Side-chain swaps in a minibinder against a bacterial cupin domain protein

The binder covers a surface with two neighbouring parts: a patch of β-strands, and a loop in which charged residues flank a phenylalanine. This surface belongs to a bacterial cupin domain-containing protein, and the 82-residue minibinder starts out meeting it with its own strands.

Target sequence: MKPRFLNTRRIGVLIFSLWAFQPIMPALMPAQAEPAVGVTPTVIGRATYDPFDLQSDLGFAAQAKGPLDIVVRTHDYALGSSTGWHSHPGPVFITVTEGEVTFYEGDDPTCTPKVVSKGHGYVDTGRGHIGRNESGAPAKDVTVIFAPVEKSFRAELDRPNTACKF

Starting binder sequence: MSPEEKAIIAAIAAIVAAVAAASKGKDITADSVQKKIGNPDAVKIDSIEPVKADGEPYYEVNASFTIDGKEKSPTFYIKKPK

Computed backbone of the complex, before any changes:
Amino acid sequence: MKPRFLNTRRIGVLIFSLWAFQPIMPALMPAQAEPAVGVTPTVIGRATYDPFDLQSDLGFAAQAKGPLDIVVRTHDYALGSSTGWHSHPGPVFITVTEGEVTFYEGDDPTCTPKVVSKGHGYVDTGRGHIGRNESGAPAKDVTVIFAPVEKSFRAELDRPNTACKF
Amino acid sequence: MSPEEKAIIAAIAAIVAAVAAASKGKDITADSVQKKIGNPDAVKIDSIEPVKADGEPYYEVNASFTIDGKEKSPTFYIKKPK
Repeated sequence: MKPRFLNTRRIGVLIFSLWAFQPIMPALMPAQAEPAVGVTPTVIGRATYDPFDLQSDLGFAAQAKGPLDIVVRTHDYALGSSTGWHSHPGPVFITVTEGEVTFYEGDDPTCTPKVVSKGHGYVDTGRGHIGRNESGAPAKDVTVIFAPVEKSFRAELDRPNTACKF
Repeated sequence: MSPEEKAIIAAIAAIVAAVAAASKGKDITADSVQKKIGNPDAVKIDSIEPVKADGEPYYEVNASFTIDGKEKSPTFYIKKPK
């Protein structure tokens, strides 16, 4: 262990190591996952849908083979805020309505930021992700969450991606 | 909903209320409630978020547990204490 003296010439020091790896234990404990902080969700509604197989002239098609719920929530992102890592049982369609939100996927080995600005959307597959306000201004989004009928639609995750250093 | 499921939800709600009262105005987390429950194999708190619904503050809880070999995973809302 390096010198444990500090301070002055005779005593120096070194408290650092006496207990350092002691009780301190930041190096002996797993790093905590980034917490959800500074994001305020507002629940707009939740409705149950019969199965559907829709086609459109837009070239968009979607199928629900069984009944499902759609949950609509909005989120206000303060500066430096985070949703924390979490998963959903199905896809989430996200529309950024103010500012900018950056998303990271739990299974992305490169931790590539997906930066989404006002007027743009992002489709989360539900496998695990985090949304962060890394911008210099408040942000807002609206989420459309596809979920099992009358069941949980969100689960918190503990550090699913170590390539992300936050 | 079965009486057993209602009873488990009520027990979780009581724990959430106790953790919230002890938090001195800070928002609670799934981890803080899970620590009070103490056994994630029996009841798992999948997520807790402070939300607004119809102008009022709540905790939105997603939880999972098993009754007689059948999995239950309700979403329920607990009024946030003032």

All structures and binding outcomes here are computed predictions, not measurements. Each round makes one swap in the parent sequence, meaning the best design so far, and is judged against it.

Round 1. What is the predicted verdict on A30R: tighter, looser or the same binding? Result: Much tighter. In the binder's second helix, Ala30 only grazes target Glu156, whereas arginine reaches far enough to lie against it. A long, positive side chain plausibly suits this acidic part of the loop. The pose also shifts, so that binder Thr75 hydrogen-bonds to target Arg46 and binder Tyr77 meets target Val43, which may account for some of the gain. A30R joins the parent sequence.

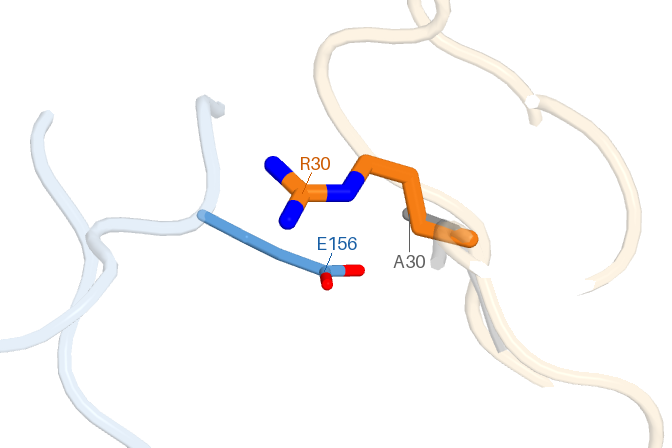
A30R beside target Glu156, with the old side chain in gray, the new one in orange and the target in blue. Only one of the repeated predictions is pictured each time, with dashes for its possible hydrogen bonds; the text counts only contacts that most of the models share.

Round 2. Does P50L leave predicted binding intact? Result: No, it impairs it severely. Proline and leucine alike only brush target Pro41 from the binder's first strand, so direct contacts do not explain the loss. The pose shifts, suggesting that proline's constrained backbone may help position the strand. Pro50 stays.

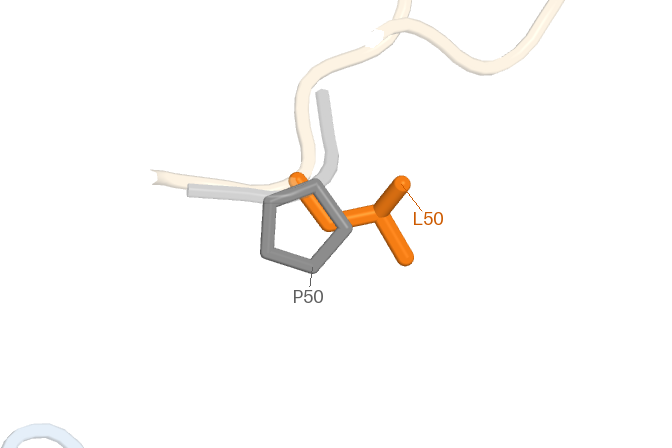
P50L, with the old binder laid onto the new pose and no target residue close enough to draw.

Round 3. Would N62K make this a weaker binder in the model? Result: Yes, far weaker. Asn62, in the binder's second strand, rests against target Ser152 and Phe153 and hydrogen-bonds to the Phe153 backbone. With lysine, the binder cannot be placed reliably. A short, neutral amide probably fits against the loop in a way that a long, charged chain cannot. The swap is dropped.

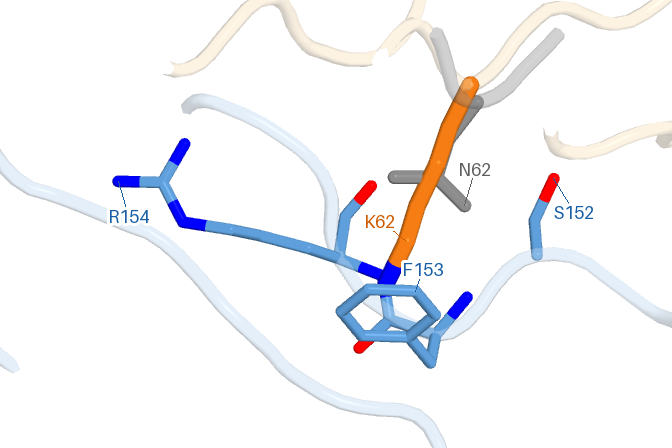
N62K laid onto the earlier design's pose, with target Ser152, Phe153 and Arg154.

Round 4. Could P74K boost the binder's predicted affinity? Result: Yes, it likely does. In the binder's third strand, the Pro74 backbone hydrogen-bonds to target Ser152, while Lys74 only skims target Glu150, Lys151 and Ser152. The pose shifts: binder Asp46 gains a hydrogen bond to Ser152, binder Asn62 meets target Arg154, and binder Ser73 trades its backbone bonds with Ser152 for a side-chain bond to that residue's backbone. The benefit may come from this resettling, or from a loose attraction to Glu150. P74K is carried forward alongside A30R.

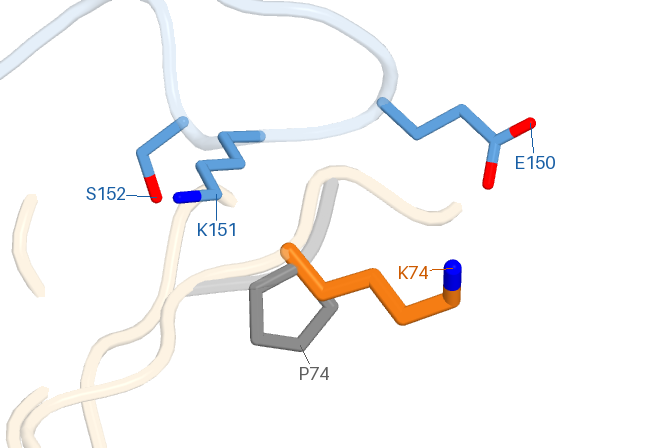
P74K with target Glu150, Lys151 and Ser152.

Round 5. Is modelled binding tighter, looser or the same with S73Y? Result: Looser. Tyrosine in the binder's third strand leans on target Lys151 and Ser152, but gives up serine's hydrogen bond to the Ser152 backbone. Ser152 also gains a bond to the backbone of binder Lys74 and loses one to binder Asp46. The ring's added surface apparently does not repay the disturbed polar network, and Ser73 remains.

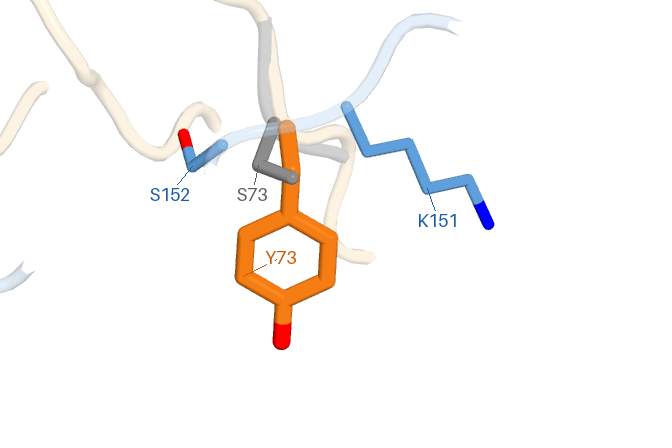
S73Y with target Lys151 and Ser152.

Round 6. Does K24A leave computed binding intact? Result: Yes, essentially untouched. Neither lysine nor alanine in this binder loop keeps up any contact with the target, which likely explains the indifference. Binder Ser47 loses touch with target Ala155 at no evident cost. The parent sequence is unchanged.

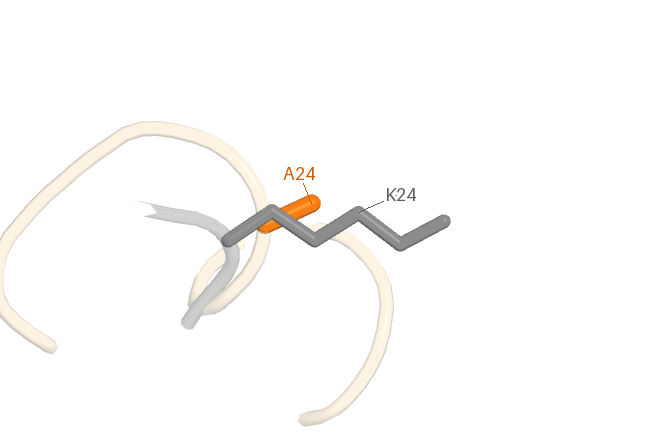
K24A, with no target residue near enough to draw.

Round 7. Is the binder expected to be weaker with D27P? Result: Not weaker, just about equivalent. This binder loop position has no lasting target contact before or after the swap, and it seems to tolerate proline's rigidity. The hydrogen bond from binder Asp46 to target Ser152 disappears, hinting that this bond is dispensable. The swap is not kept.

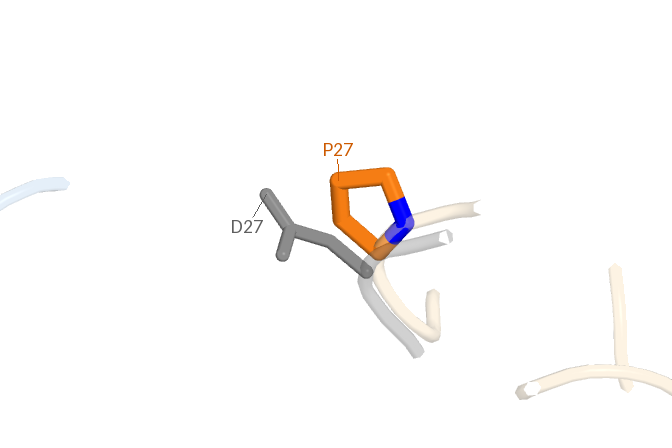
D27P, with no target residue within drawing distance.

Round 8. Could S47W raise the modelled affinity? Result: No, it likely reduces it sharply. Ser47, in the binder's first strand, hydrogen-bonds to the backbone of target Arg154 and nestles against Arg154, Ala155 and Glu156. The tryptophan variant yields no dependable bound arrangement. A small hydroxyl can approach a backbone closely, whereas an indole probably holds the chains apart. Ser47 stays.

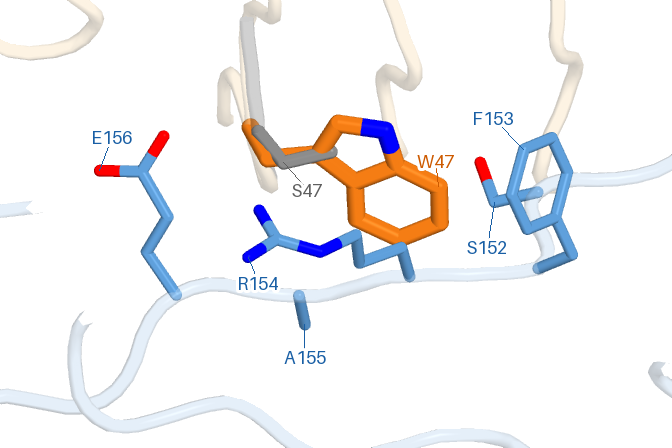
S47W laid onto the earlier design's pose, with target residues Ser152 through Glu156.

Round 9. What does the prediction say of E60D: tighter, looser or the same? Result: Much looser. Either acid, projecting from the binder's second strand, forms a salt bridge with target Arg73 and touches target Phe153. Elsewhere, binder Asp46 loses its bond to target Ser152, and binder Asn62 parts from target Arg154. Aspartate is one methylene shorter, so keeping the bridge may strain the surrounding fit, though the contacts only partly explain so large a loss. Glu60 is retained.

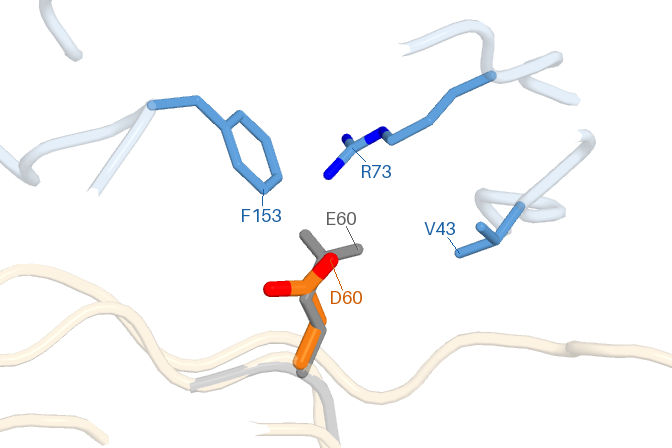
E60D with target Val43, Arg73 and Phe153.

Round 10. Does predicted binding stay intact with A53I? Result: Yes, it is about the same. Ala53, in the binder's first strand, hardly reaches target Val43, and isoleucine settles against it. The greasy side chains are chemically well matched, but an added contact need not bring an added benefit. The parent sequence keeps alanine.

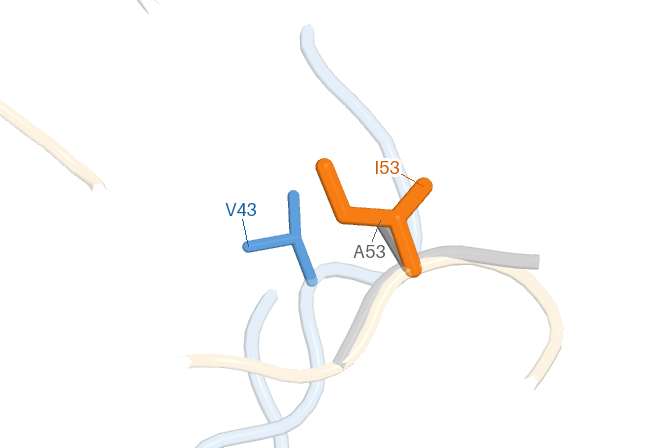
A53I with target Val43.

Round 11. Would I48N weaken the binder's computed hold on the target? Result: No, the hold is roughly equivalent. This first-strand binder residue hydrogen-bonds to target Glu156 through its backbone, and asparagine does the same. That is probably why a change from nonpolar to polar matters so little here. Ile48 remains.

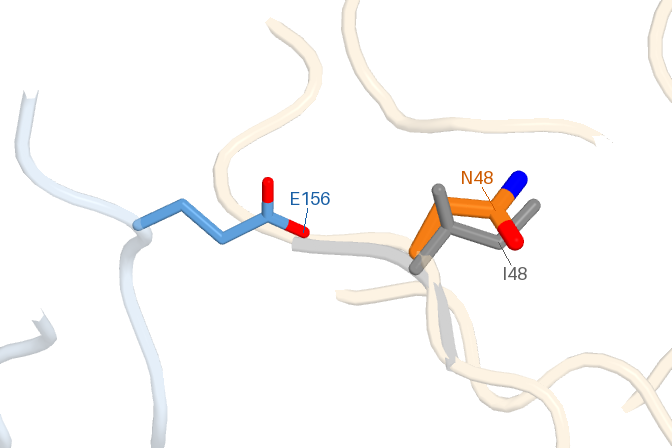
I48N with target Glu156.

Round 12. Could S47Y boost predicted binding? Result: No, it likely reduces it greatly. Tyrosine still lies against target Arg154 and Glu156, but lacks serine's bond to the Arg154 backbone and its contact with Ala155. Binder Arg30 also loses what it holds in the parent sequence: its packing and hydrogen bond with target Glu156 and its salt bridge with target Asp158. New contacts from binder Glu49 to target Pro41, and from binder Lys74 to the target Glu150 backbone, do not compensate. As with tryptophan, bulk seems to be the problem, and the swap is dropped.

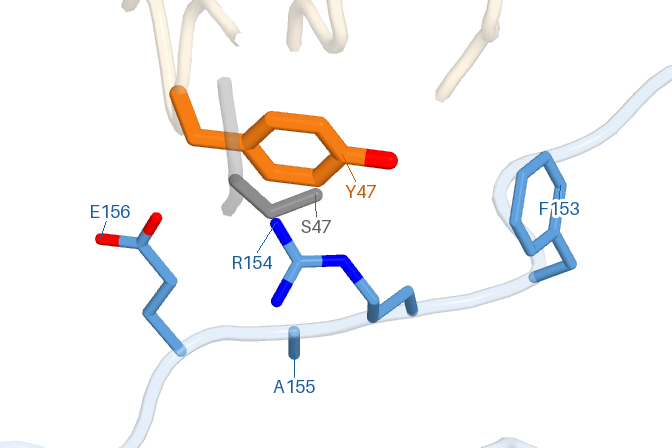
S47Y with target Phe153, Arg154, Ala155 and Glu156.

Round 13. Tighter, looser or the same: what is computed for K74Q? Result: Much looser. Glutamine, like lysine, makes only glancing contact with target Glu150, Lys151 and Ser152. Yet the pose shifts, separating binder Arg30 from target Asp158 and binder Lys52 from target Thr40. Since lysine outperforms both proline and glutamine, its positive charge may help orient the binder, although no local contact demonstrates this. Lys74 stays.

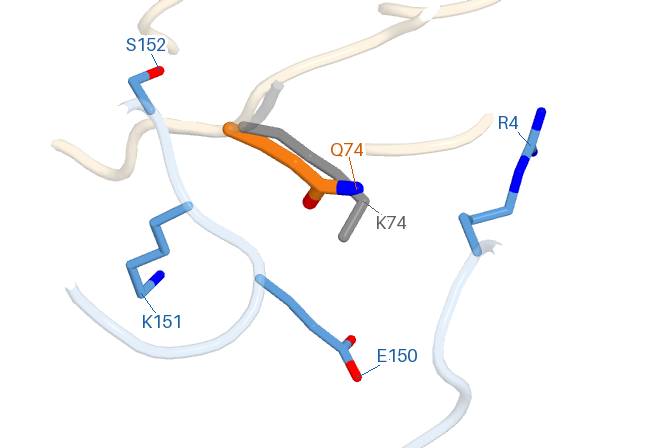
K74Q, with the old binder laid onto the new pose, near target Arg4, Glu150, Lys151 and Ser152.

Round 14. Does E49K leave modelled binding intact? Result: No, it impairs it badly. Glu49, in the binder's first strand, forms salt bridges with target Arg73 and Arg154 and lies along the latter. With lysine, no trustworthy pose emerges. Reversing the charge beside these arginines presumably turns attraction into repulsion. Glu49 is kept.

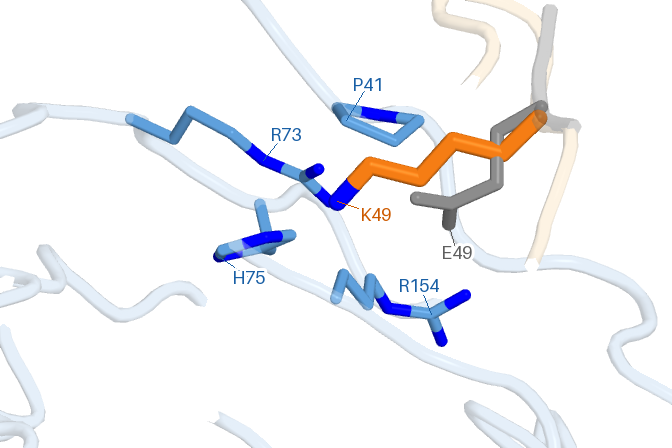
E49K laid onto the earlier design's pose, with target Pro41, Arg73, His75 and Arg154.

Round 15. Is V51Y predicted to give a weaker binder? Result: Yes, a far weaker one. Val51, in the binder's first strand, makes a nonpolar contact with target Pro41 and Val43, and the tyrosine variant cannot be placed with confidence. Neighbouring binder Lys52 pairs backbone to backbone with those same residues, so a large ring may pry the strands apart. Valine remains.

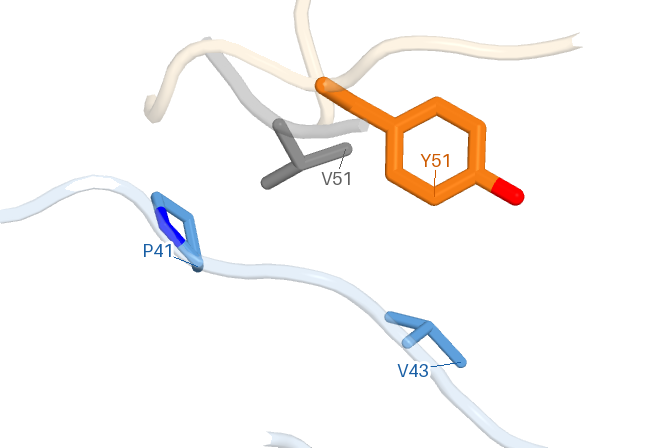
V51Y with target Pro41 and Val43.

Round 16. Could N62Y improve the computed affinity? Result: No, it likely lowers it steeply. In the parent sequence, binder Asn62 fits against target Ser152, Phe153 and Arg154 while bonding to the Phe153 backbone. Tyrosine could in principle stack with that phenylalanine, but the variant finds no convincing pose. Together with N62K, this suggests that the site needs a compact hydrogen-bonding group. Asn62 stays.

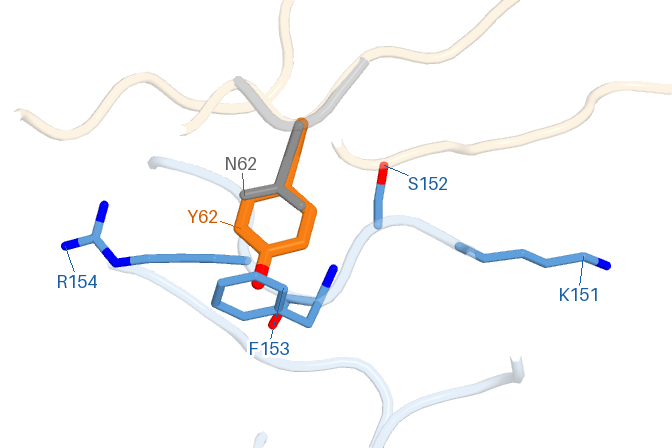
N62Y laid onto the earlier design's pose, with target Lys151, Ser152, Phe153 and Arg154.

Round 17. What is the modelled verdict on A63L: tighter, looser or the same? Result: Much looser. The backbone at this second-strand binder position hydrogen-bonds to target Ser152 either way. The losses lie elsewhere: binder Arg30, Ser47 and Asn62 give up, respectively, the salt bridge to target Asp158 and the packing against target Ala155 and Phe153. Leucine's bulk may distort the binder enough to disturb its fit along the loop. The swap is discarded.

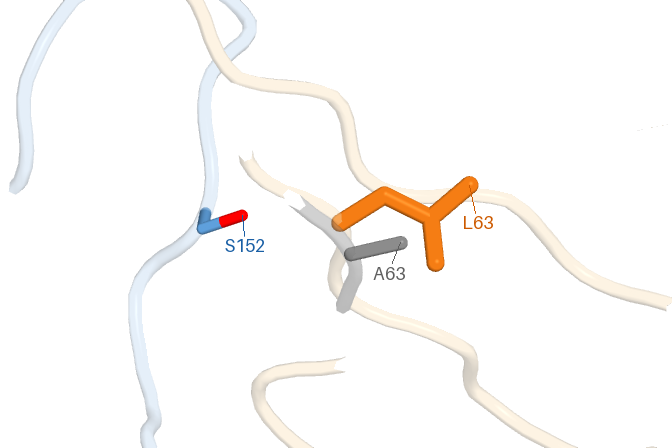
A63L, with the old binder laid onto the new pose, beside target Ser152.

Round 18. Does D46N leave expected binding intact? Result: No, it impairs it heavily. Asp46, in the binder's first strand, hydrogen-bonds to target Ser152, touches Ala155 and pairs backbone to backbone with Glu156. Asparagine has nearly the same shape, yet leaves the pose uncertain. The Ser152 bond was lost harmlessly in round 7, so the negative charge itself may matter, for reasons the contacts do not reveal. Asp46 is retained.

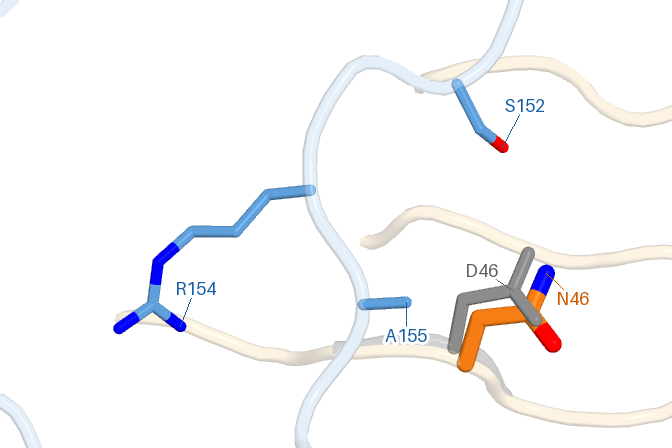
D46N laid onto the earlier design's pose, with target Ser152, Arg154 and Ala155.

The best design overall carries A30R and P74K. It is predicted to bind far better than the starting binder, and its interface is modelled with confidence.

Final binder sequence: MSPEEKAIIAAIAAIVAAVAAASKGKDITRDSVQKKIGNPDAVKIDSIEPVKADGEPYYEVNASFTIDGKEKSKTFYIKKPK

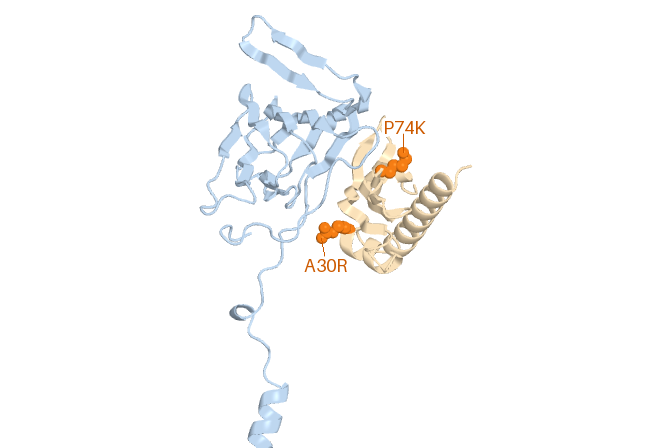
The whole final complex, with the target in pale blue, the binder in pale orange and the side chains changed by A30R and P74K as orange spheres.

Against the target's strands, the predictions favor backbone pairing through binder Lys52, with a compact nonpolar Val51 against target Pro41 and Val43, and proline kept at binder position 50. They also favor complementary charges: binder Glu49 facing target Arg73 and Arg154, the full reach of binder Glu60 toward Arg73, and binder Arg30 extending to target Glu156 and Asp158. Along the target loop from Ser152 to Glu156, they prefer small hydrogen-bonding side chains, namely binder Ser47, Asn62, Ser73 and a charged Asp46. Lysine is the best of the residues tried at binder position 74, despite its light contact.

The changes to avoid, on these predictions, are added bulk at binder positions 47, 51, 62, 63 and 73, leucine at 50, a positive charge at 49, and even mild-looking swaps such as E60D, D46N and K74Q. Binder positions 24, 27, 48 and 53 tolerate the swaps tried but gain nothing from them.